# Reshaping a minibinder against a prolyl 4-hydroxylase domain protein

The surface covered by this binder ran along a strand of the target, across neighbouring helices and loops, and into a pocket lined with aromatic and polar side chains. The target was a prolyl 4-hydroxylase alpha subunit Fe(2+) 2OG dioxygenase domain-containing protein from the PVC group. Every structure and every verdict on binding here came from prediction, with nothing measured.

Target sequence: MNLANLGIFGELEELVQDEELRQLVRRCTTASQRAGQKMRDGFESSDDAKYAVSEAALNGILHRGDDISDIRTNTNISNCLVFHTKNLQGTVIDQEVVDLRNEIDEIVKERAKELFDVPLDAIGVSGHFWYPPGGYMGWHTNLRKPGWRLYINVAEEKDRSFFRYRDPMTGEILTCDDELWNCRVFQIRQDLPFWHCVYSETNRHSFGYRIDKPLES

Starting binder, 69 residues: MEKFKIKNVIVDEDGTIYVILRSDSGQFYIVEVDSFDEVMEVLKNPPPNFKPMDDEDKEKILDLLDEME

Predicted complex (target, then binder):
Amino acid sequence: MNLANLGIFGELEELVQDEELRQLVRRCTTASQRAGQKMRDGFESSDDAKYAVSEAALNGILHRGDDISDIRTNTNISNCLVFHTKNLQGTVIDQEVVDLRNEIDEIVKERAKELFDVPLDAIGVSGHFWYPPGGYMGWHTNLRKPGWRLYINVAEEKDRSFFRYRDPMTGEILTCDDELWNCRVFQIRQDLPFWHCVYSETNRHSFGYRIDKPLES
Amino acid sequence: MEKFKIKNVIVDEDGTIYVILRSDSGQFYIVEVDSFDEVMEVLKNPPPNFKPMDDEDKEKILDLLDEME
Repeated sequence: MNLANLGIFGELEELVQDEELRQLVRRCTTASQRAGQKMRDGFESSDDAKYAVSEAALNGILHRGDDISDIRTNTNISNCLVFHTKNLQGTVIDQEVVDLRNEIDEIVKERAKELFDVPLDAIGVSGHFWYPPGGYMGWHTNLRKPGWRLYINVAEEKDRSFFRYRDPMTGEILTCDDELWNCRVFQIRQDLPFWHCVYSETNRHSFGYRIDKPLES
Repeated sequence: MEKFKIKNVIVDEDGTIYVILRSDSGQFYIVEVDSFDEVMEVLKNPPPNFKPMDDEDKEKILDLLDEME
């Protein structure tokens, strides 16, 4: 695969074809939901979730020039469950989840090493995100941490969740409906803000990676 | 009595658990808990360190979220 043809956003097929990875990821999400059941039982979706990921919400942000630090007006506030695997001690995530995440991360890092042509130490883990039904991540750009991002997305139901972004070249808002299993890559460039968001009506998990590779025009 | 809804539960890399809540008036609150079992307890019995998010809290949370999907 040649990254030069991707531009700012793309979907990859190489990792989606890896059946061993797919099985590990499905085991991990099942274990995560079991281990986090009490937390899930306390979760309540937000009535404003659909607005938070809407075109109107983004237009409001862009028109006002809202400061992302003003939480009252910032649609960047998420309604999801976030897990980092490093240094988890088992009180929050059961040991099976940690072990499976380590196996997943090892496979994905080796493939990303080849794909991006970078050393392993240039690849970091961003985390594991669980979106219960009604969960979302509002419009944001990640501009504080430029670089490449790679996400593996797993959903319990096809077409019940999405990744949505604004094409920075055209201004068009594009909705990428989720399959059961997706791999997405995008660039976080300071000179070309990539506004994006996530919404789910099903259990949706994502596993994120940050790649430290010089960005090219 | 003001009611609260859970907006996020975030486990950072050090294992610290943050619970972010929104009140009926739209104010955000933050608290650290020791376990997921305590998340529901926060709603029933807010701990003494329960406070509205200040600017430092907001910046920390936004920094954590800025690495996310």

The binder's first strand paired with the target around Val82. Its first helix lay against the target's Lys38 and Met39, and its second helix led the C-terminus into the pocket. Each mutant was built on the running best and compared with it. All replacements were in the binder.

## Lys7→Ile, Asp63→Ile, Met68→His and Glu69→His

Placed in the starting design, these four replacements shifted predicted binding unfavorably. No reliable pose emerged, so the new contacts were unknown. Among the original ones, Asp63 had formed a salt bridge with the target's Arg144, and Met68 had rested on its Val82, Phe129 and Met137. No single replacement could be blamed.

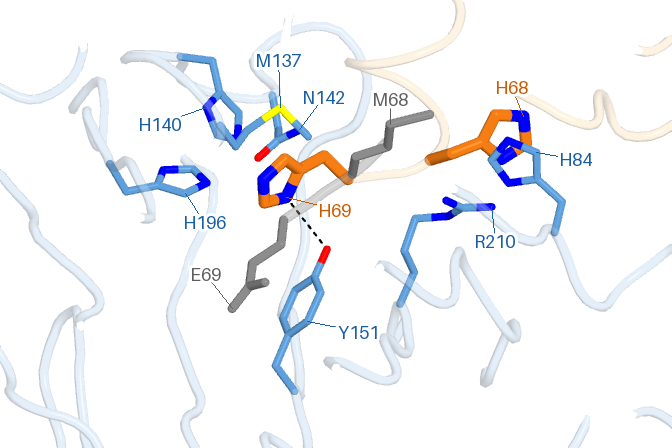
Glu69→His and Met68→His near the target's His140, Asn142 and Tyr151, with old side chains gray, new ones orange and target residues blue. In every panel, a dashed line is a polar contact in that particular model; the text counts only contacts that most of the models share.

## Lys5→Arg, Asn8→Lys, Lys58→Leu and Glu59→Arg

For predicted binding, this set was harmful, and the mutant could not be placed with confidence. Asn8 had hydrogen-bonded to the target's Ser78, and Glu59 had paired with its Arg144. An arginine facing that positive charge may have been repelled, although it was not tested alone.

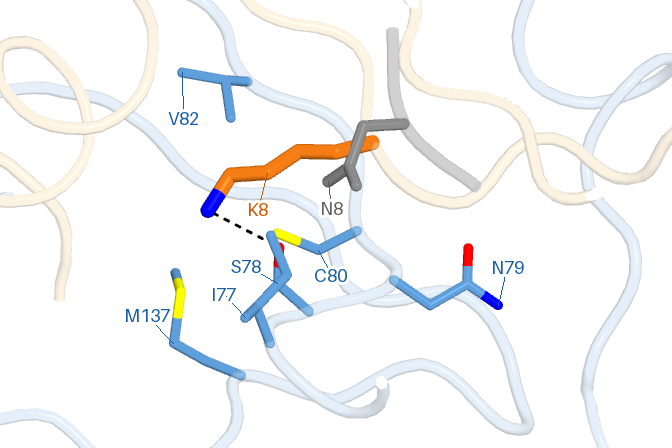
Asn8→Lys beside the target's Ser78, Asn79 and Cys80.

## Glu69→Ala

Glu69→Ala was expected to strengthen the complex, and this mutant became the running best. The terminal glutamate had reached into the pocket, hydrogen-bonding to the target's Tyr131, Asn153 and Ser206 and pairing with Arg204. Alanine gave those up, settled against Phe129 and kept a backbone bond to Tyr151. The binder's Glu67 gained a backbone bond to the target's Arg210. Burying a carboxylate is costly, and a smaller residue perhaps let the tail sit more comfortably.

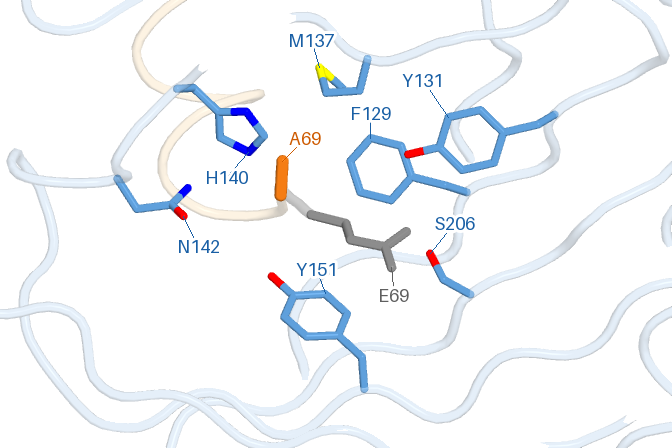
Glu69→Ala among the target's Phe129, Tyr131, Tyr151 and Ser206.

## Val39→Thr and Asp63→Leu

Introduced into the running best, this pair moved predicted binding favorably and was carried forward. Threonine lay against the target's Met39, as valine had. Asp63 by then only grazed the target's Arg144 and Lys145, whereas leucine leaned on Arg144. The binder's Ile6 also picked up the target's Met39. Better packing was a plausible cause, but the replacements were not separated.

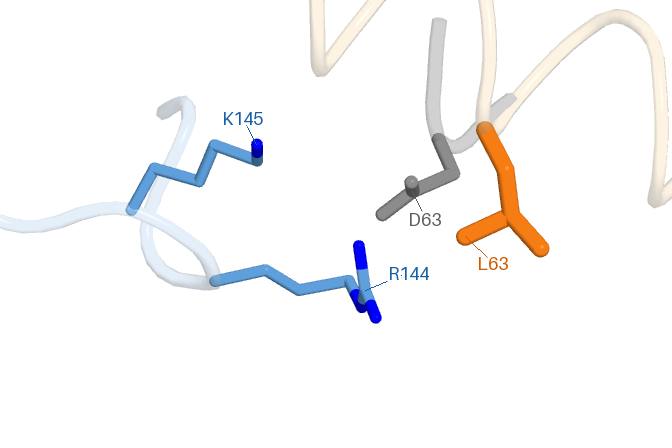
Asp63→Leu beside the target's Arg144 and Lys145.

## Ile20→Lys, Met68→Leu and Ala69→Ser

For modelled binding, these replacements were beneficial, and all three were kept. Lys20, on the binder's second strand, exchanged packing against the target's Ile77 for a hydrogen bond to the Thr75 backbone. Leu68 touched less than methionine had but held the target's Val82 and its backbone pairing with Gly127. Ser69 preserved alanine's backbone bonds, by then to the target's Arg149 and Arg210.

Farther away, the binder's Lys7 gained a salt bridge to the target's Glu44 and backbone bonds to Asn79 and Cys80, suggesting that the first strand had seated better.

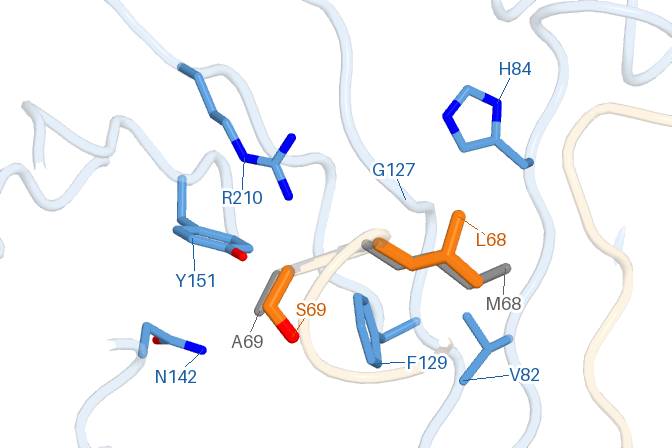
Met68→Leu and Ala69→Ser near the target's Val82, Gly127, Phe129 and Arg210.

## Lys7→Glu, Glu13→Gly, Glu59→Asp and Leu68→Tyr

This combination was expected to weaken the complex and was dropped. Glu7 put a negative charge where lysine had paired with the target's Glu44, and kept only the backbone bond to Asn79. Gly13 lost glutamate's salt bridge to the target's Lys86. Asp59 gained one to Arg72, and Tyr68 added packing on His84 and Phe129, but these gains apparently did not cover the losses.

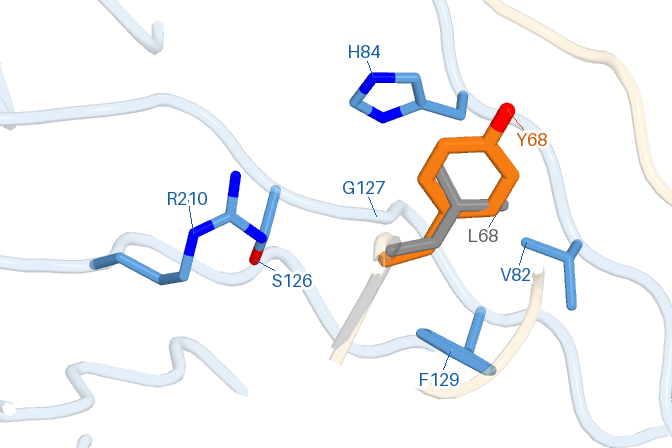
Leu68→Tyr against the target's Val82, His84 and Phe129.

## Lys7→Trp, Ile10→Val, Glu59→Asp and Asp66→Ser

In the running best, these replacements shifted predicted binding very unfavorably. Tryptophan traded lysine's network with the target's Glu44, Ser45, Asn79 and Cys80 for a bond to the Ser78 backbone. The shorter Val10 scarcely reached the target's Val82, and Ser66 lost aspartate's hydrogen bond to Asn142, while Asp59 rested on Arg72. The strand and the second helix both seemed to have loosened.

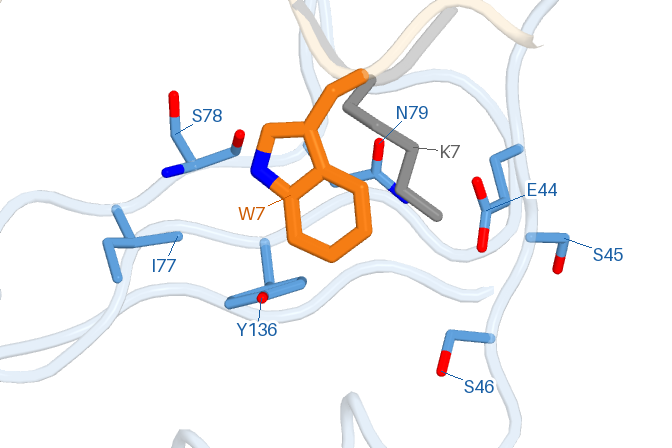
Lys7→Trp near the target's Glu44, Ser45, Ser78 and Asn79.

## Ile6→Leu

For predicted binding, Ile6→Leu was very harmful. Leucine still covered the target's Met39 and Gly42 and even added Phe43, but the backbone pairing with Gly42 disappeared. Next door, the binder's Lys7 lost its salt bridge to the target's Glu44 and its bond to Asn79. Isoleucine's β-branch favors an extended backbone, and it probably held this stretch in position. Isoleucine stayed.

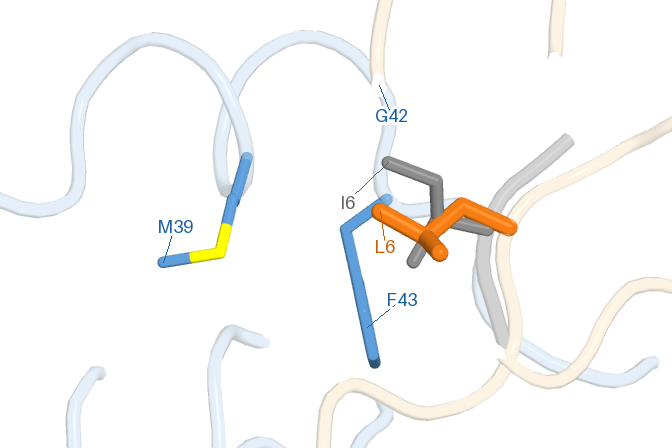
Ile6→Leu against the target's Met39, Gly42 and Phe43.

## Lys7→Arg, Val11→Ile, Asp14→Ala and Glu59→Met

These replacements were expected to leave the complex about as stable as before, and were not adopted. Arg7 retained the salt bridge to the target's Glu44. Ile11 kept valine's backbone pairing with Val82 and His84 and extended its packing from Phe83 to Ile93. Ala14 only brushed the target, and Met59 lay on its Arg72. The main interactions survived, and the additions brought no evident net benefit.

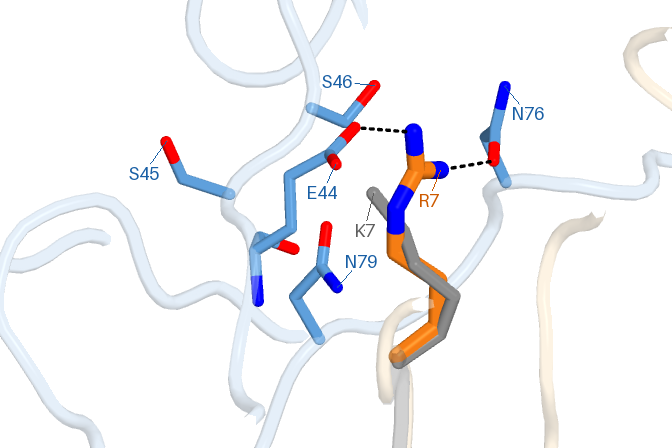
Lys7→Arg beside the target's Glu44, Ser45, Ser46 and Asn79.

## Lys7→Gln, Val11→Thr and Asp37→Trp

Added to the running best, this trio made predicted binding far worse, and it was discarded. Gln7 kept backbone bonds to the target's Asn79 and Cys80 but had no charge to offer Glu44. Thr11 maintained strand pairing while losing valine's contact with the target's Phe83. Trp37 gave up the salt bridge to its Lys38 and found no stable partner. Each loss could have contributed.

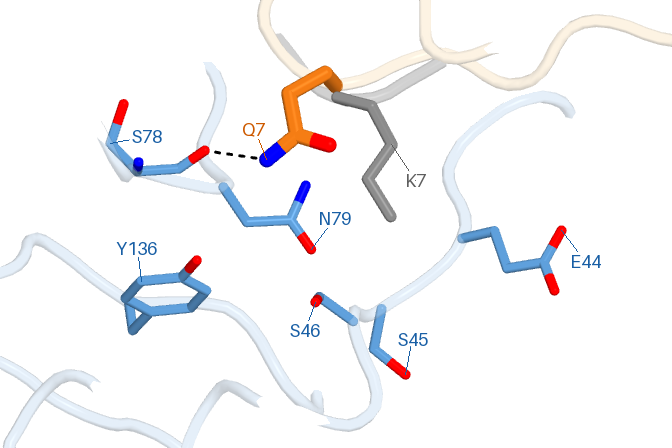
Lys7→Gln near the target's Glu44, Ser78 and Asn79.

## Glu13→Arg, Leu62→Tyr, Leu63→Asp and Asp66→Met

For computed binding, this set was beneficial, and it became the running best. Tyr62 extended leucine's packing on the target's Ile71 and Arg72 to Ile77. The restored Asp63 formed salt bridges with Arg72 and Arg144. Met66 exchanged a hydrogen bond to the target's Asn142 for packing on His140 and Asn142 and a backbone bond to Arg210. Arg13 lost the Lys86 salt bridge and hydrogen-bonded to His84, though it sat close to the similarly charged Arg210.

The second helix appeared to fit more fully, but credit could not be divided. Leucine and aspartate at binder position 63 had now each featured in an improved mutant, so any preference there may have depended on the neighbours.

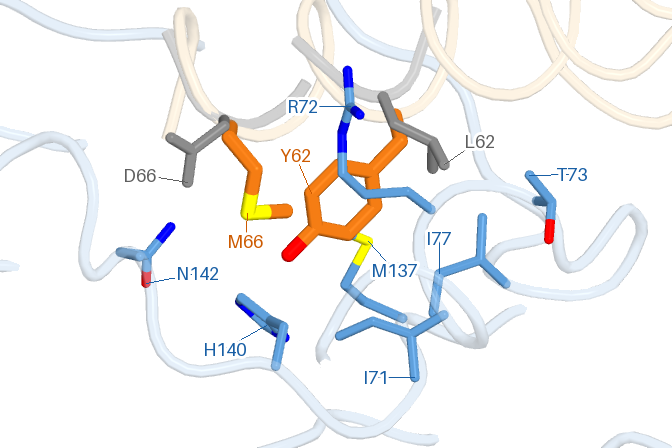
Leu62→Tyr and Asp66→Met near the target's Ile71, Arg72, Ile77, His140 and Asn142.

## Phe28→His

Phe28→His was expected to leave the complex essentially unchanged, and phenylalanine stayed. Either ring, projecting from the binder's third strand, rested on the target's Thr75. This contact seemed to tolerate a more polar ring.

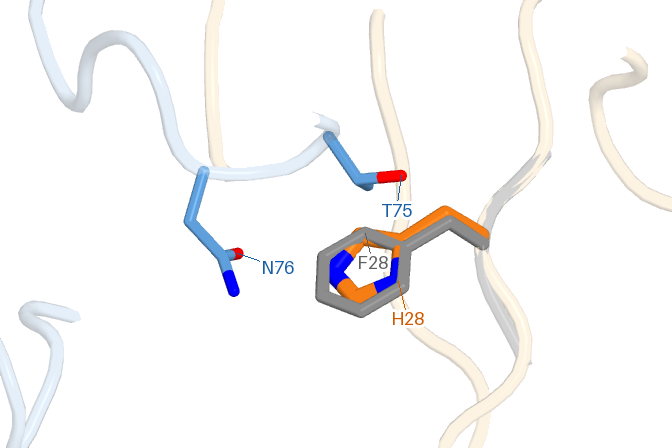
Phe28→His beside the target's Thr75 and Asn76.

## Lys5→Glu, Arg22→Gln and Leu65→Pro

Placed in the running best, these replacements shifted predicted binding sharply for the worse and left no trustworthy pose. Lys5 had lain against the target's Glu44 and Arg22 had formed a salt bridge with it, so the mutant made that neighbourhood more negative. Leu65 had rested on the target's Met137, and proline, lacking an amide hydrogen, would probably have disrupted the second helix. Either effect might have sufficed.

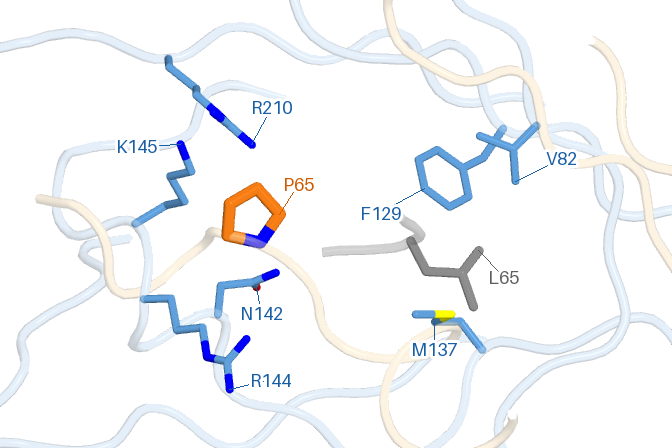
Leu65→Pro, laid onto the earlier design's pose, near the target's Phe129, Met137 and Asn142.

## Lys20→Tyr, Phe28→Tyr and Tyr62→Lys

For predicted binding, this combination was severely harmful and was not kept. Tyr20 lost lysine's bonds to the backbone of the target's Thr75 and Ser78, and Tyr28 moved from Thr75 to Ile71. Lys62 made no lasting contact where tyrosine had covered Ile71, Arg72 and Ile77. The binder's Lys7 and Arg22 also lost their salt bridges to the target's Glu44, suggesting a disturbance that spread beyond this patch.

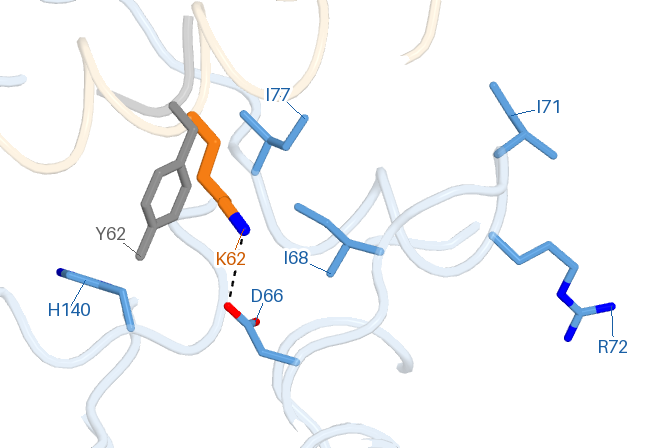
Tyr62→Lys near the target's Ile71, Arg72 and Ile77.

## Glu67→Lys

Glu67→Lys was expected to leave the complex much as it was, so glutamate remained. Both residues bonded to the target's Arg210 through their backbone, which probably explained why reversing the charge mattered so little.

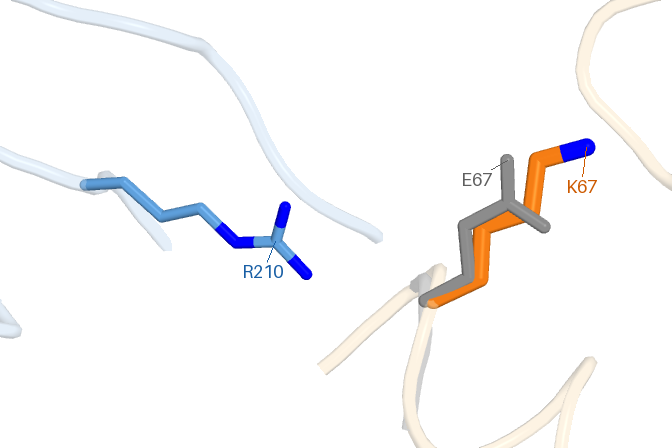
Glu67→Lys beside the target's Arg210.

## Lys7→Arg

On its own in the running best, Lys7→Arg left predicted binding about where it was, and lysine was retained. Arginine preserved the salt bridge to the target's Glu44 and the backbone bonds to Asn79 and Cys80, while exchanging a bond to Ser45 for packing on Ser46. Either long, positive side chain seemed to serve.

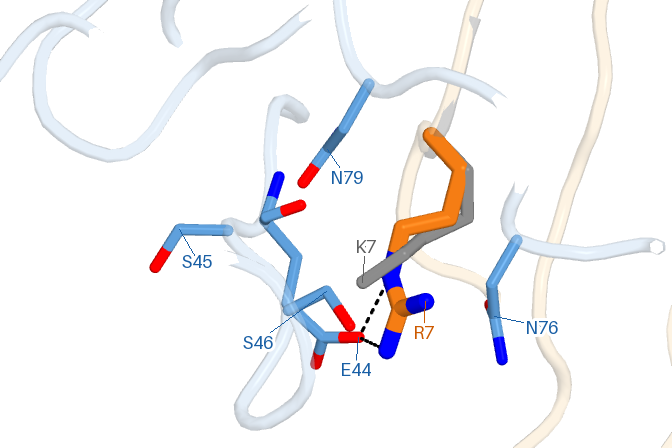
Lys7→Arg near the target's Glu44, Ser45, Ser46 and Asn79.

## What this target wanted from a binder

The best design overall came from the Glu13→Arg, Leu62→Tyr, Leu63→Asp and Asp66→Met mutant. It also carried Ile20→Lys, Val39→Thr, Met68→Leu and serine in place of the original Glu69. Its predicted binding was far better than the starting design's, and its interface was modelled with confidence.

Final binder: MEKFKIKNVIVDRDGTIYVKLRSDSGQFYIVEVDSFDETMEVLKNPPPNFKPMDDEDKEKIYDLLMELS

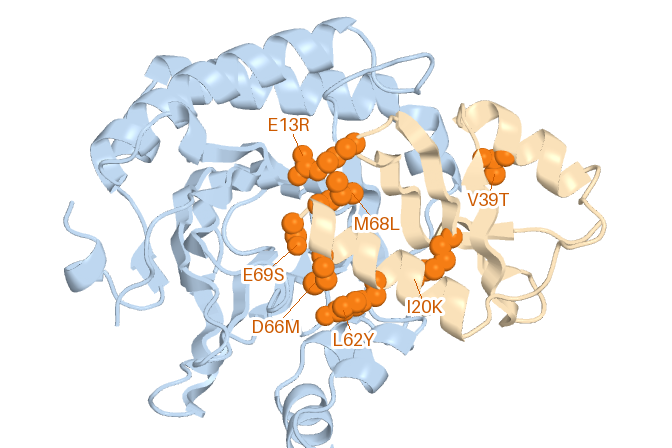
The whole final complex, with the target pale blue, the binder pale orange and side chains that differ from the start as orange spheres.

The predictions favored a first strand paired along the target's Cys80 to His84, with hydrophobic residues at binder positions 9 to 11. They favored isoleucine at position 6 and lysine or arginine at 7, facing the target's Glu44 along with the binder's Arg22. Lys20 supplied bonds to the target's backbone, and Asp37 complemented its Lys38.

On the binder's second helix, the favored arrangement had an aromatic residue at 62 over the target's Ile71 and Ile77, acids at 59 and 63 by its arginines, and hydrophobic residues at 65, 66 and 68. A small residue at 69 finished the chain. Binder positions 28 and 67 tolerated the changes tried.

Most of these preferences were inferred from grouped replacements, with only those at 6 and 69 resting on a single replacement that changed the outcome. The predictions argued against leucine at 6 and the buried glutamate at 69 and, less directly, against losing the positive charge at 7, putting lysine at 62 or placing proline in the second helix.